Tuning an antibody Fv against an ArsR-type protein

The target is an HTH arsR-type domain-containing protein from Pseudomonadota.

Target sequence: MVKKKAAAGKACSMLKTLANEDRLMILCQLVEGEKNVSELEQLLGIRQPTLSQQLSVLREEELVSTKRVGKYIYYKLASREVVQIIGTLFALYCQDENALIVQQKNSSSAGLADTDSNQPDLEKQD

Starting Fv, numbered sequentially along each chain: VH: QVQLVQSGAEVKKPGASVKVSCKAFGYTFTVDAVHWVRQAPGQGLEWVGWIFLLDGETNYAQKFQGRVTMTRDTSISTAYMELSRLRSDDTAVYYCARSTGKTGILAIWGQGTMVTVSS VL: DIQMTQSPSSVSASVGDRVTIACRASESIDFRLNWYQQRPGKAPQLLIYAAIILKSGVPSRFSGSGSGTDFTLTINSLQPEDFATYYCQQAESEPFTFGGGTKLEIK

A model of the two together, with the target as the first chain:
């Protein structure tokens, strides 16, 4: 009984963190591999400061981690549980190829302006 | 639907160069990389390198450093791989494949280009 | 470079069988392993990425498992169109190396 309550608490905390459309979309992209802020903005169309705020939440909850590559900060998944959850969500909801990953409406135009500004260490301002 | 169409088969002599093209049709992302993967007859797959379509950055396997050059022309949605100083053991089918970002997830493949190097 | 070792190199099976294919990395690749299917005379096609996630359109009889260095592809209830060669590939770091392949043949 106590062991089941502790597991439910961990699962609930995870689900609460995932219960946000922008955070889910970010995690879907990071399943494919690490990305910096400019790449995520271009791929997802999530504008600043919202993108940085959501990345901060994911990092605080330890679902993503960062590394510095030159002057850029890259985000990557840090949770195997999230990979399994995202995989399950894909199986249940994403029957059409590219539904969550290849969305480029309007973000490509904004992303072109932002790609030259791949800014180092943006994660904290978010 | 995104499709990659490659240039036709080539027959070359040792010492020559070959340039293979890979044209994308349909929707494409500028944050994609085009990878090149080769397969010698009856053999497995060998990663050659990638080119990032946005800025033209490249990454080549050490084995091909100095002999391979990857380029792209974004105005016609085409990537190229040129391999120089060809040897008989470069005989292979050369595939282009595309990933989102600089990742190794090769989601979309071209049909392959047979390059035969013989004297 | 990260070396990828597949086993077996070939397997003979019947329609309806369950088949498993193993892939081992020379060092940890976390969950960054992909599986590809190559039918004779055709380009490879992505089946699974991130060790466990089926590409859209891939039948649910395919599944992947593992993390770190040891990975498995499983095909439940083998179908005629599943007779092909299967490759694992690590996506942790360049060069993005492939396993030697596993040829799945009809018995």
């Amino acid at each position: 009984m106590v062991k089941k309550k502790a597991a439910a608490g961990k699962a609930c905390s995870m689900l609460k963190t995932l219960a946000n459309e922008d955070r889910l979309m970010i995690l879907c992209q990071l399943v494919e591999g690490e990305k910096n802020v400019s790449e995520l903005e271009q791929l997802l169309g999530i504008r600043q400061p919202t993108l940085s705020q959501q990345l901060s939440v994911l990092r605080e909850e330890e679902l993503v981690s960062t590394k510095r590559v030159g002057k850029y900060i890259y985000y990557k998944l840090a949770s195997r549980e999230v990979v399994q959850i995202i995989g399950t969500l894909f199986a249940l909801y994403c029957q059409d190829e590219n539904a969550l990953i290849v969305q480029q409406k309007n973000s490509s135009s904004a992303g072109l302006a932002d790609t030259d500004s791949n800014q180092p260490d943006l994660e904290k301002q978010d | 639907q995104v499709q990659l169409v490659q240039s036709g088969a080539e027959v070359k002599k040792p010492g020559a160069s070959v340039k293979v093209s890979c044209k994308a049709f349909g929707y494409t992302f500028t944050v994609d990389a085009v990878h090149w993967v080769r397969q010698a007859p009856g053999q497995g797959l060998e990663w050659v390198g990638w080119i990032f379509l946005l800025d033209g950055e490249t990454n080549y396997a050490q084995k091909f450093q100095g002999r391979v050059t990857m380029t792209r022309d974004t105005s016609i949605s085409t990537a190229y791989m040129e391999l120089s100083r060809l040897r008989s053991d470069d005989t292979a089918v050369y595939y282009c494949a595309r990933s989102t970002g600089k990742t190794g997830i090769l989601a979309i493949w071209g049909q392959g280009t047979m390059v035969t190097v013989s004297s | 470079d990260i070396q990828m070792t597949q086993s077996p190199s070939s397997v003979s099976a019947s329609v309806g069988d369950r088949v498993t294919i193993a892939c081992r990395a020379s060092e940890s690749i976390d969950f960054r392993l992909n599986w590809y299917q190559q039918r004779p005379g055709k380009a490879p096609q992505l089946l699974i990425y991130a060790a466990i996630i089926l590409k859209s359109g891939v039948p649910s009889r395919f599944s992947g498992s593992g993390s770190g260095t040891d990975f498995t592809l499983t095909i439940n209830s083998l179908q005629p169109e599943d007779f092909a060669t299967y490759y694992c590939q690590q996506a942790e770091s360049e060069p993005f190396t492939f396993g030697g392949g596993t040829k799945l043949e009809i018995k």

All structures and changes in binding described here are computed predictions, and none has been checked by experiment.

1. Problem: Light-chain Arg32 grazes target Lys76 and Leu77. What does reversing its charge with R32E do? Solution: Predicted affinity falls, so the starting Fv remains the parent sequence. Glutamate might seem a good partner for lysine, but the variant has no reliable pose, and the loss goes unexplained.

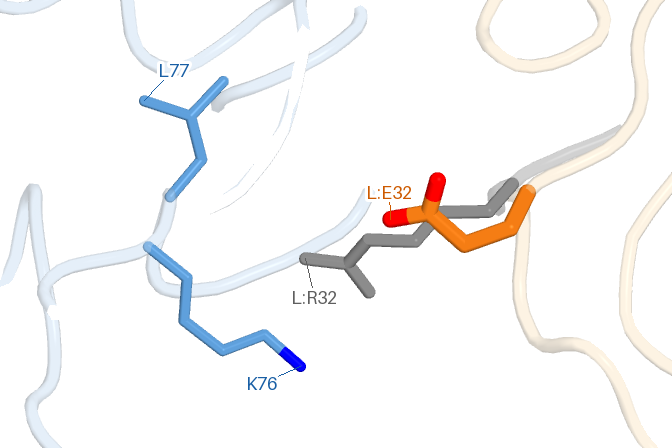
Light-chain R32E beside target Lys76 and Leu77, with the old side chain gray, the new one orange and target residues blue. The close-ups each come from a single predicted structure, whose polar contacts are dashed; the text follows the consensus of the predictions, so the two can differ.

2. Problem: Heavy-chain Thr30 hydrogen-bonds to target Gln42, and light-chain Ile53 rests against target Val31, Gly87 and Phe90. How does heavy-chain T30N/light-chain I53H fare? Solution: The pair lowers predicted affinity and is dropped. Its pose is uncertain. Polar histidine may suit that nonpolar patch poorly, but the two substitutions cannot be judged separately.

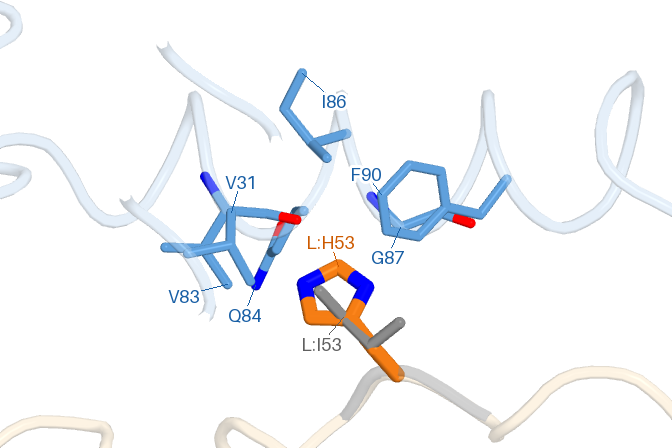
Light-chain I53H laid onto the earlier pose, near target Val31, Gly87 and Phe90.

3. Problem: Light-chain Arg32 brushes target Lys76 and Leu77, while light-chain Ile52 lies against target Val83 and Gln84. What follows from R32F/I52V? Solution: Predicted affinity falls, and neither is kept. With no dependable pose, the cause could be the lost arginine, the shorter side chain at 52, or both.

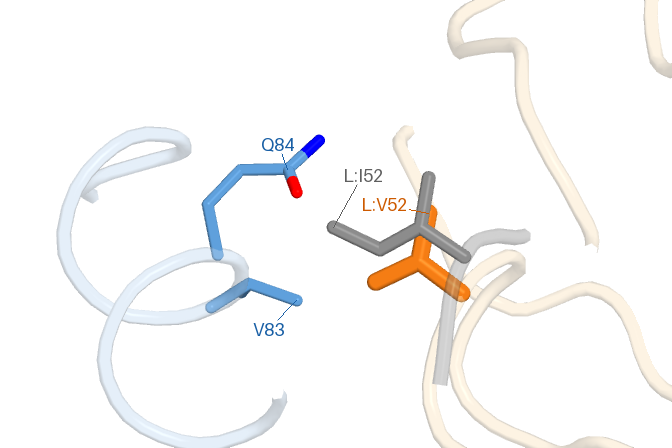
Light-chain I52V with target Val83 and Gln84.

4. Problem: Light-chain Asp30, in CDR-L1, forms a salt bridge with target Arg80. What happens with D30N? Solution: The variant falls below the parent sequence in predicted affinity. Its contacts are unresolved, but asparagine keeps aspartate's size without its charge, suggesting that the charge matters here.

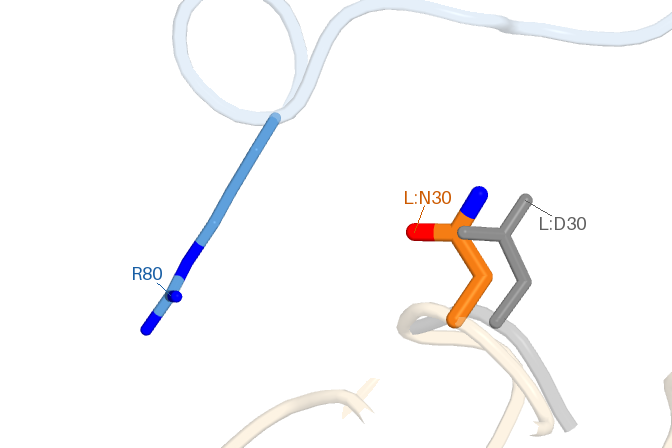
Light-chain D30N with target Arg80.

5. Problem: Light-chain Ile53, in CDR-L2, covers target Val31, Gly87 and Phe90. What is the effect of I53T? Solution: Predicted affinity drops. No trustworthy pose emerges, though a smaller, more polar side chain probably covers this helical surface less well.

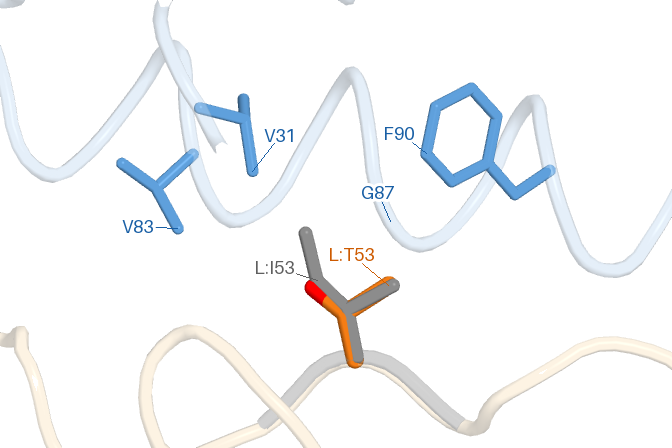
Light-chain I53T laid onto the earlier pose, near target Val31, Gly87 and Phe90.

6. Problem: Light-chain Ile53 still meets that same target patch. How does I53V compare? Solution: This also lowers predicted affinity, so isoleucine stays. The pose is again uncertain, but since valine is nonpolar and one carbon smaller, reach seems to matter as well as hydrophobicity.

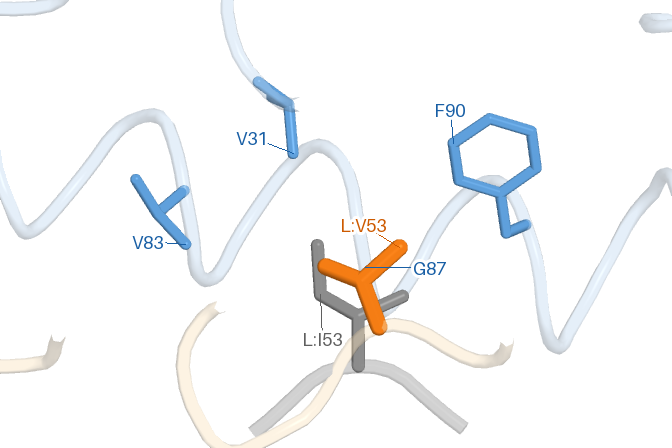
Light-chain I53V with target Val31, Val83, Gly87 and Phe90.

7. Problem: Heavy-chain Thr100, in CDR-H3, sits against target Leu43. What does T100V bring? Solution: Predicted affinity falls, and threonine is retained. The variant cannot be placed reliably. Valine has nearly the same shape, so the missing hydroxyl is a plausible cause.

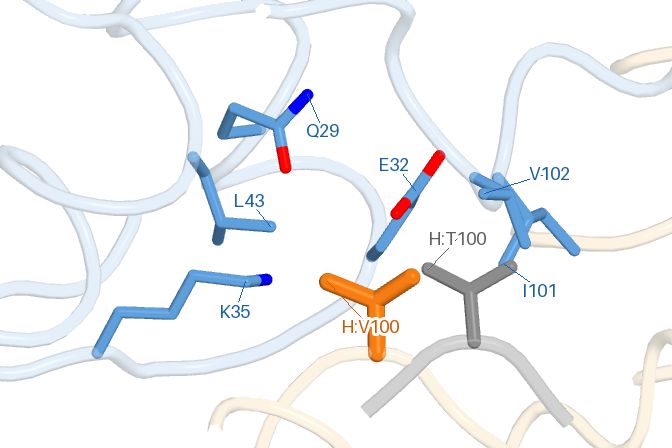
Heavy-chain T100V with target Gln29, Glu32, Lys35 and Leu43.

8. Problem: Heavy-chain Leu54, in CDR-H2, has no consistent contact with the target. What comes of L54W? Solution: Predicted affinity holds about level, and leucine stays. The binder shifts, and tryptophan only skims target Gln42, probably burying too little surface to matter.

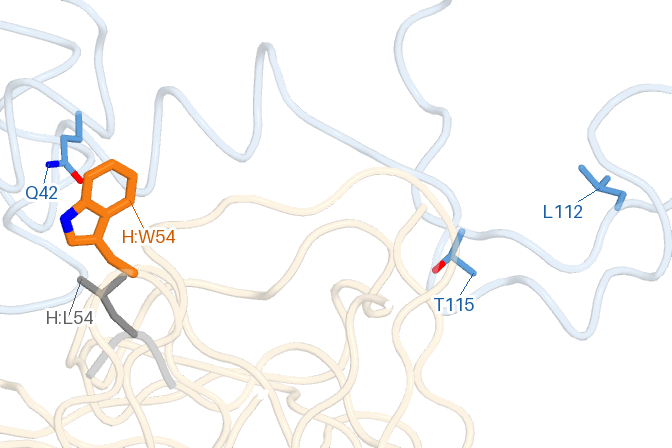
Heavy-chain L54W with target Gln42, Leu112 and Thr115.

9. Problem: Heavy-chain Phe29 lightly touches target Leu43, and heavy-chain Gly101 has no lasting target contact. How does F29S/G101A fare? Solution: Predicted affinity rises, and this variant becomes the parent sequence. In a shifted pose, Ser29 has no regular partner, while Ala101 meets target Lys35. Light-chain Glu92 gains a salt bridge with target Lys76. Light-chain Arg32 hydrogen-bonds to the backbone of target Leu77, though it also nears the like charge of Lys76, and light-chain Ile53 leaves target Val31. The gain may come from this broader reseating, and neither substitution can be credited alone.

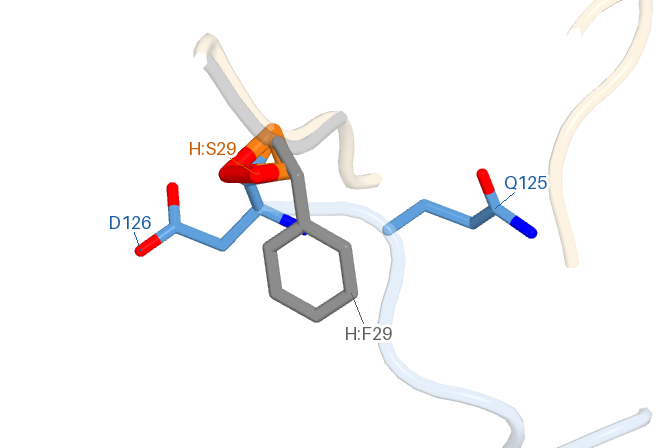
Heavy-chain F29S with target Gln125 and Asp126, the old binder laid onto the new pose.

10. Problem: Heavy-chain Thr30 now lacks a stable target contact. What does T30P do? Solution: Predicted affinity scarcely moves, so the parent sequence stands. Proline settles against target Gln42 as the pose adjusts, a contact that apparently adds little.

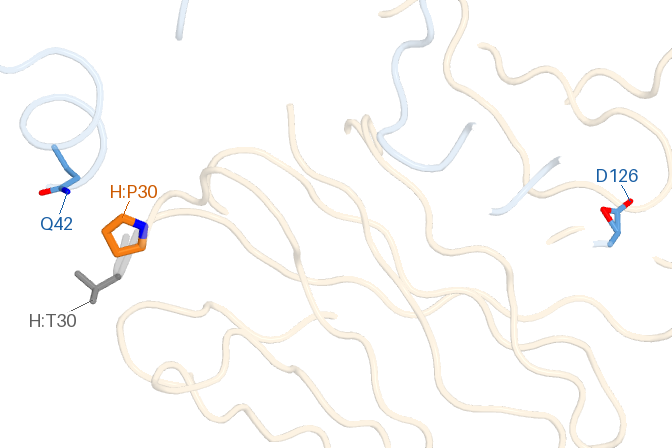
Heavy-chain T30P with target Gln42 and Asp126.

11. Problem: Heavy-chain Val31, in CDR-H1, nestles against target Gln42 and Leu43. What happens with V31I? Solution: There is little change in predicted affinity, and valine stays. Isoleucine keeps both contacts in a shifted pose, so its extra carbon seems merely tolerated.

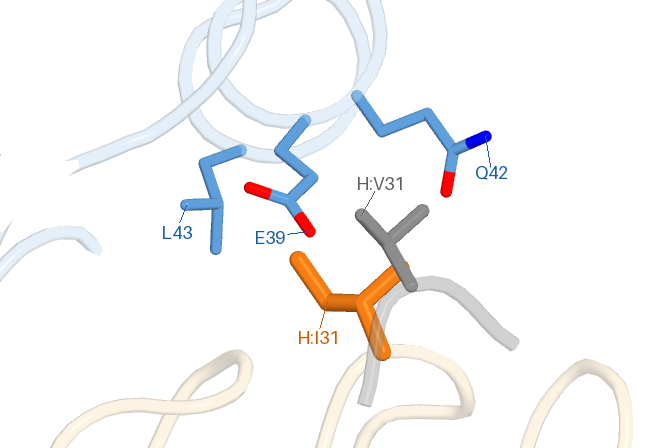
Heavy-chain V31I with target Glu39, Gln42 and Leu43.

12. Problem: Heavy-chain Ile108, in CDR-H3, makes no persistent target contact. How does I108R compare? Solution: The variant roughly matches the parent sequence in predicted affinity and is set aside. The pose moves, but arginine finds no regular partner either, which likely explains the indifference.

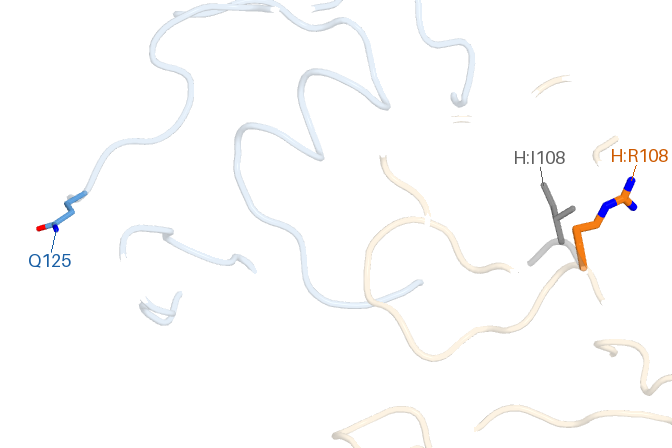
Heavy-chain I108R with target Gln125.

13. Problem: Heavy-chain Val31 contacts target Gln42 and Leu43. What follows from V31T? Solution: Predicted affinity falls. As the pose shifts, threonine keeps Gln42 but loses Leu43, and light-chain Arg32 comes to rest on target Lys76. Trading a methyl for a hydroxyl probably sacrifices useful nonpolar contact with the leucine.

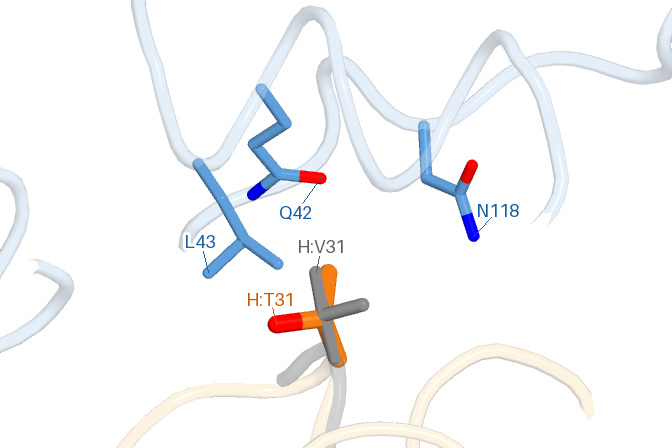
Heavy-chain V31T with target Gln42 and Leu43, the old binder laid onto the new pose.

14. Problem: Heavy-chain Thr100 leans on target Leu43. What is the effect of T100S? Solution: Predicted affinity is essentially unchanged, and threonine stays. In an altered pose, serine lightly touches target Gln29, Glu32, Lys35 and Leu43. Together with T100V, made on the earlier parent sequence, this suggests that a hydroxyl suits these largely polar surroundings.

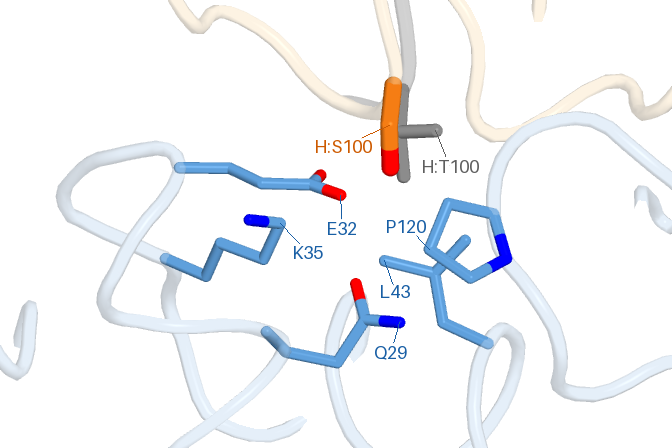
Heavy-chain T100S with target Gln29, Glu32, Lys35 and Leu43.

15. Problem: Heavy-chain Phe52, in CDR-H2, just reaches target Glu39. What does F52Y do? Solution: It raises predicted affinity and enters the parent sequence. The pose shifts, and tyrosine hydrogen-bonds to Glu39. Its hydroxyl offers the carboxylate a donor that phenylalanine lacks, the likely source of the gain.

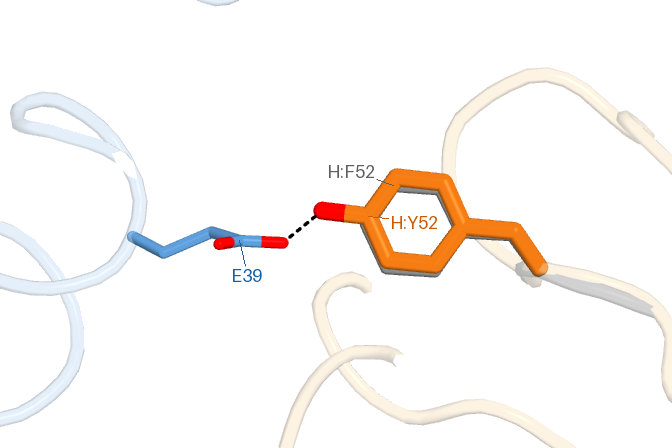
Heavy-chain F52Y with target Glu39, the old binder laid onto the new pose.

16. Problem: Heavy-chain Val31 now touches target Glu39, Gln42 and Leu43. What comes of V31Y? Solution: Predicted affinity declines, so valine remains. Tyrosine keeps Glu39 and Gln42 in a shifted pose but loses Leu43, perhaps because its ring is too bulky. Threonine also lost Leu43 whereas isoleucine kept it, which points to that contact as the important one.

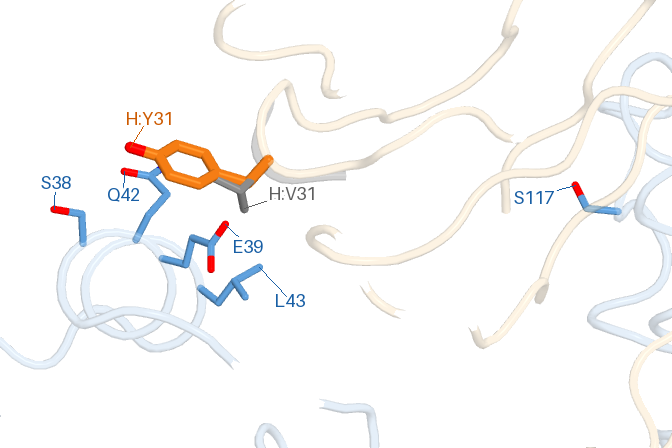
Heavy-chain V31Y with target Glu39, Gln42 and Leu43.

17. Problem: Heavy-chain Ile105, in CDR-H3, presses against target Glu32. How does I105V fare? Solution: Predicted affinity rises, and the substitution is kept. Valine holds the same contact, while the pose shifts and light-chain Tyr49 also reaches Glu32. The smaller side chain may leave room for both chains to close around that residue.

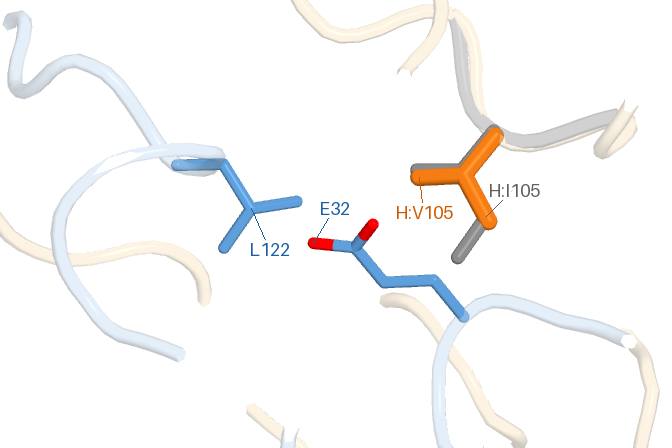
Heavy-chain I105V with target Glu32 and Leu122, the old binder laid onto the new pose.

The best variant in the series carries heavy-chain F29S/F52Y/G101A/I105V and an unchanged light chain. Its predicted affinity is far above that of the starting Fv, and its interface is modelled with confidence.

Final sequence: VH: QVQLVQSGAEVKKPGASVKVSCKAFGYTSTVDAVHWVRQAPGQGLEWVGWIYLLDGETNYAQKFQGRVTMTRDTSISTAYMELSRLRSDDTAVYYCARSTAKTGVLAIWGQGTMVTVSS VL: DIQMTQSPSSVSASVGDRVTIACRASESIDFRLNWYQQRPGKAPQLLIYAAIILKSGVPSRFSGSGSGTDFTLTINSLQPEDFATYYCQQAESEPFTFGGGTKLEIK

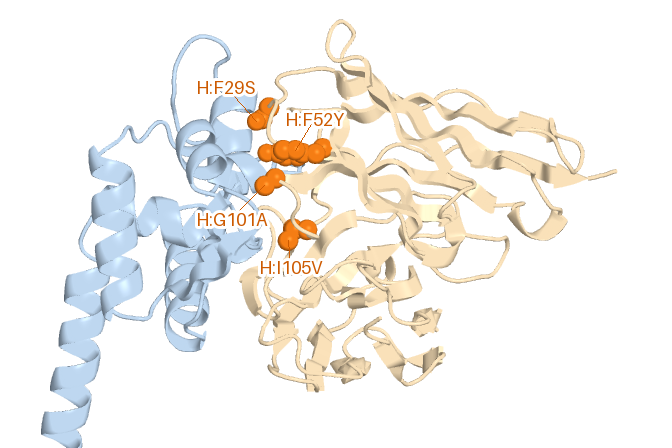
The final complex, with the target pale blue, the binder pale orange and side chains that differ from the start as orange spheres.

On the heavy chain, the predictions favor valine or isoleucine at 31 against target Leu43, and tyrosine at 52 to hydrogen-bond with target Glu39. In CDR-H3 they favor small side chains: threonine or serine at 100, and valine at 105, which joins Thr103 against target Glu32. Heavy-chain Ala101 meets target Lys35, though it is supported only together with Ser29.

On the light chain, they favor keeping Ile53 against target Gly87 and Phe90. Light-chain Phe31 and Ile52 cover target Val83, and light-chain Tyr49 spans target Val31 and Glu32. Light-chain Glu92 and Arg32 supply polar links to target Lys76 and the Leu77 backbone, respectively.

The predictions argue against threonine or tyrosine at heavy-chain 31, valine at heavy-chain 100, smaller side chains at light-chain 53 and charge reversal at light-chain 32. Neutralizing light-chain Asp30 is also disfavored in the starting Fv, although its salt bridge is not among the final contacts. Added bulk or charge at heavy-chain 54 and 108, which hardly engage the target, brings no predicted benefit.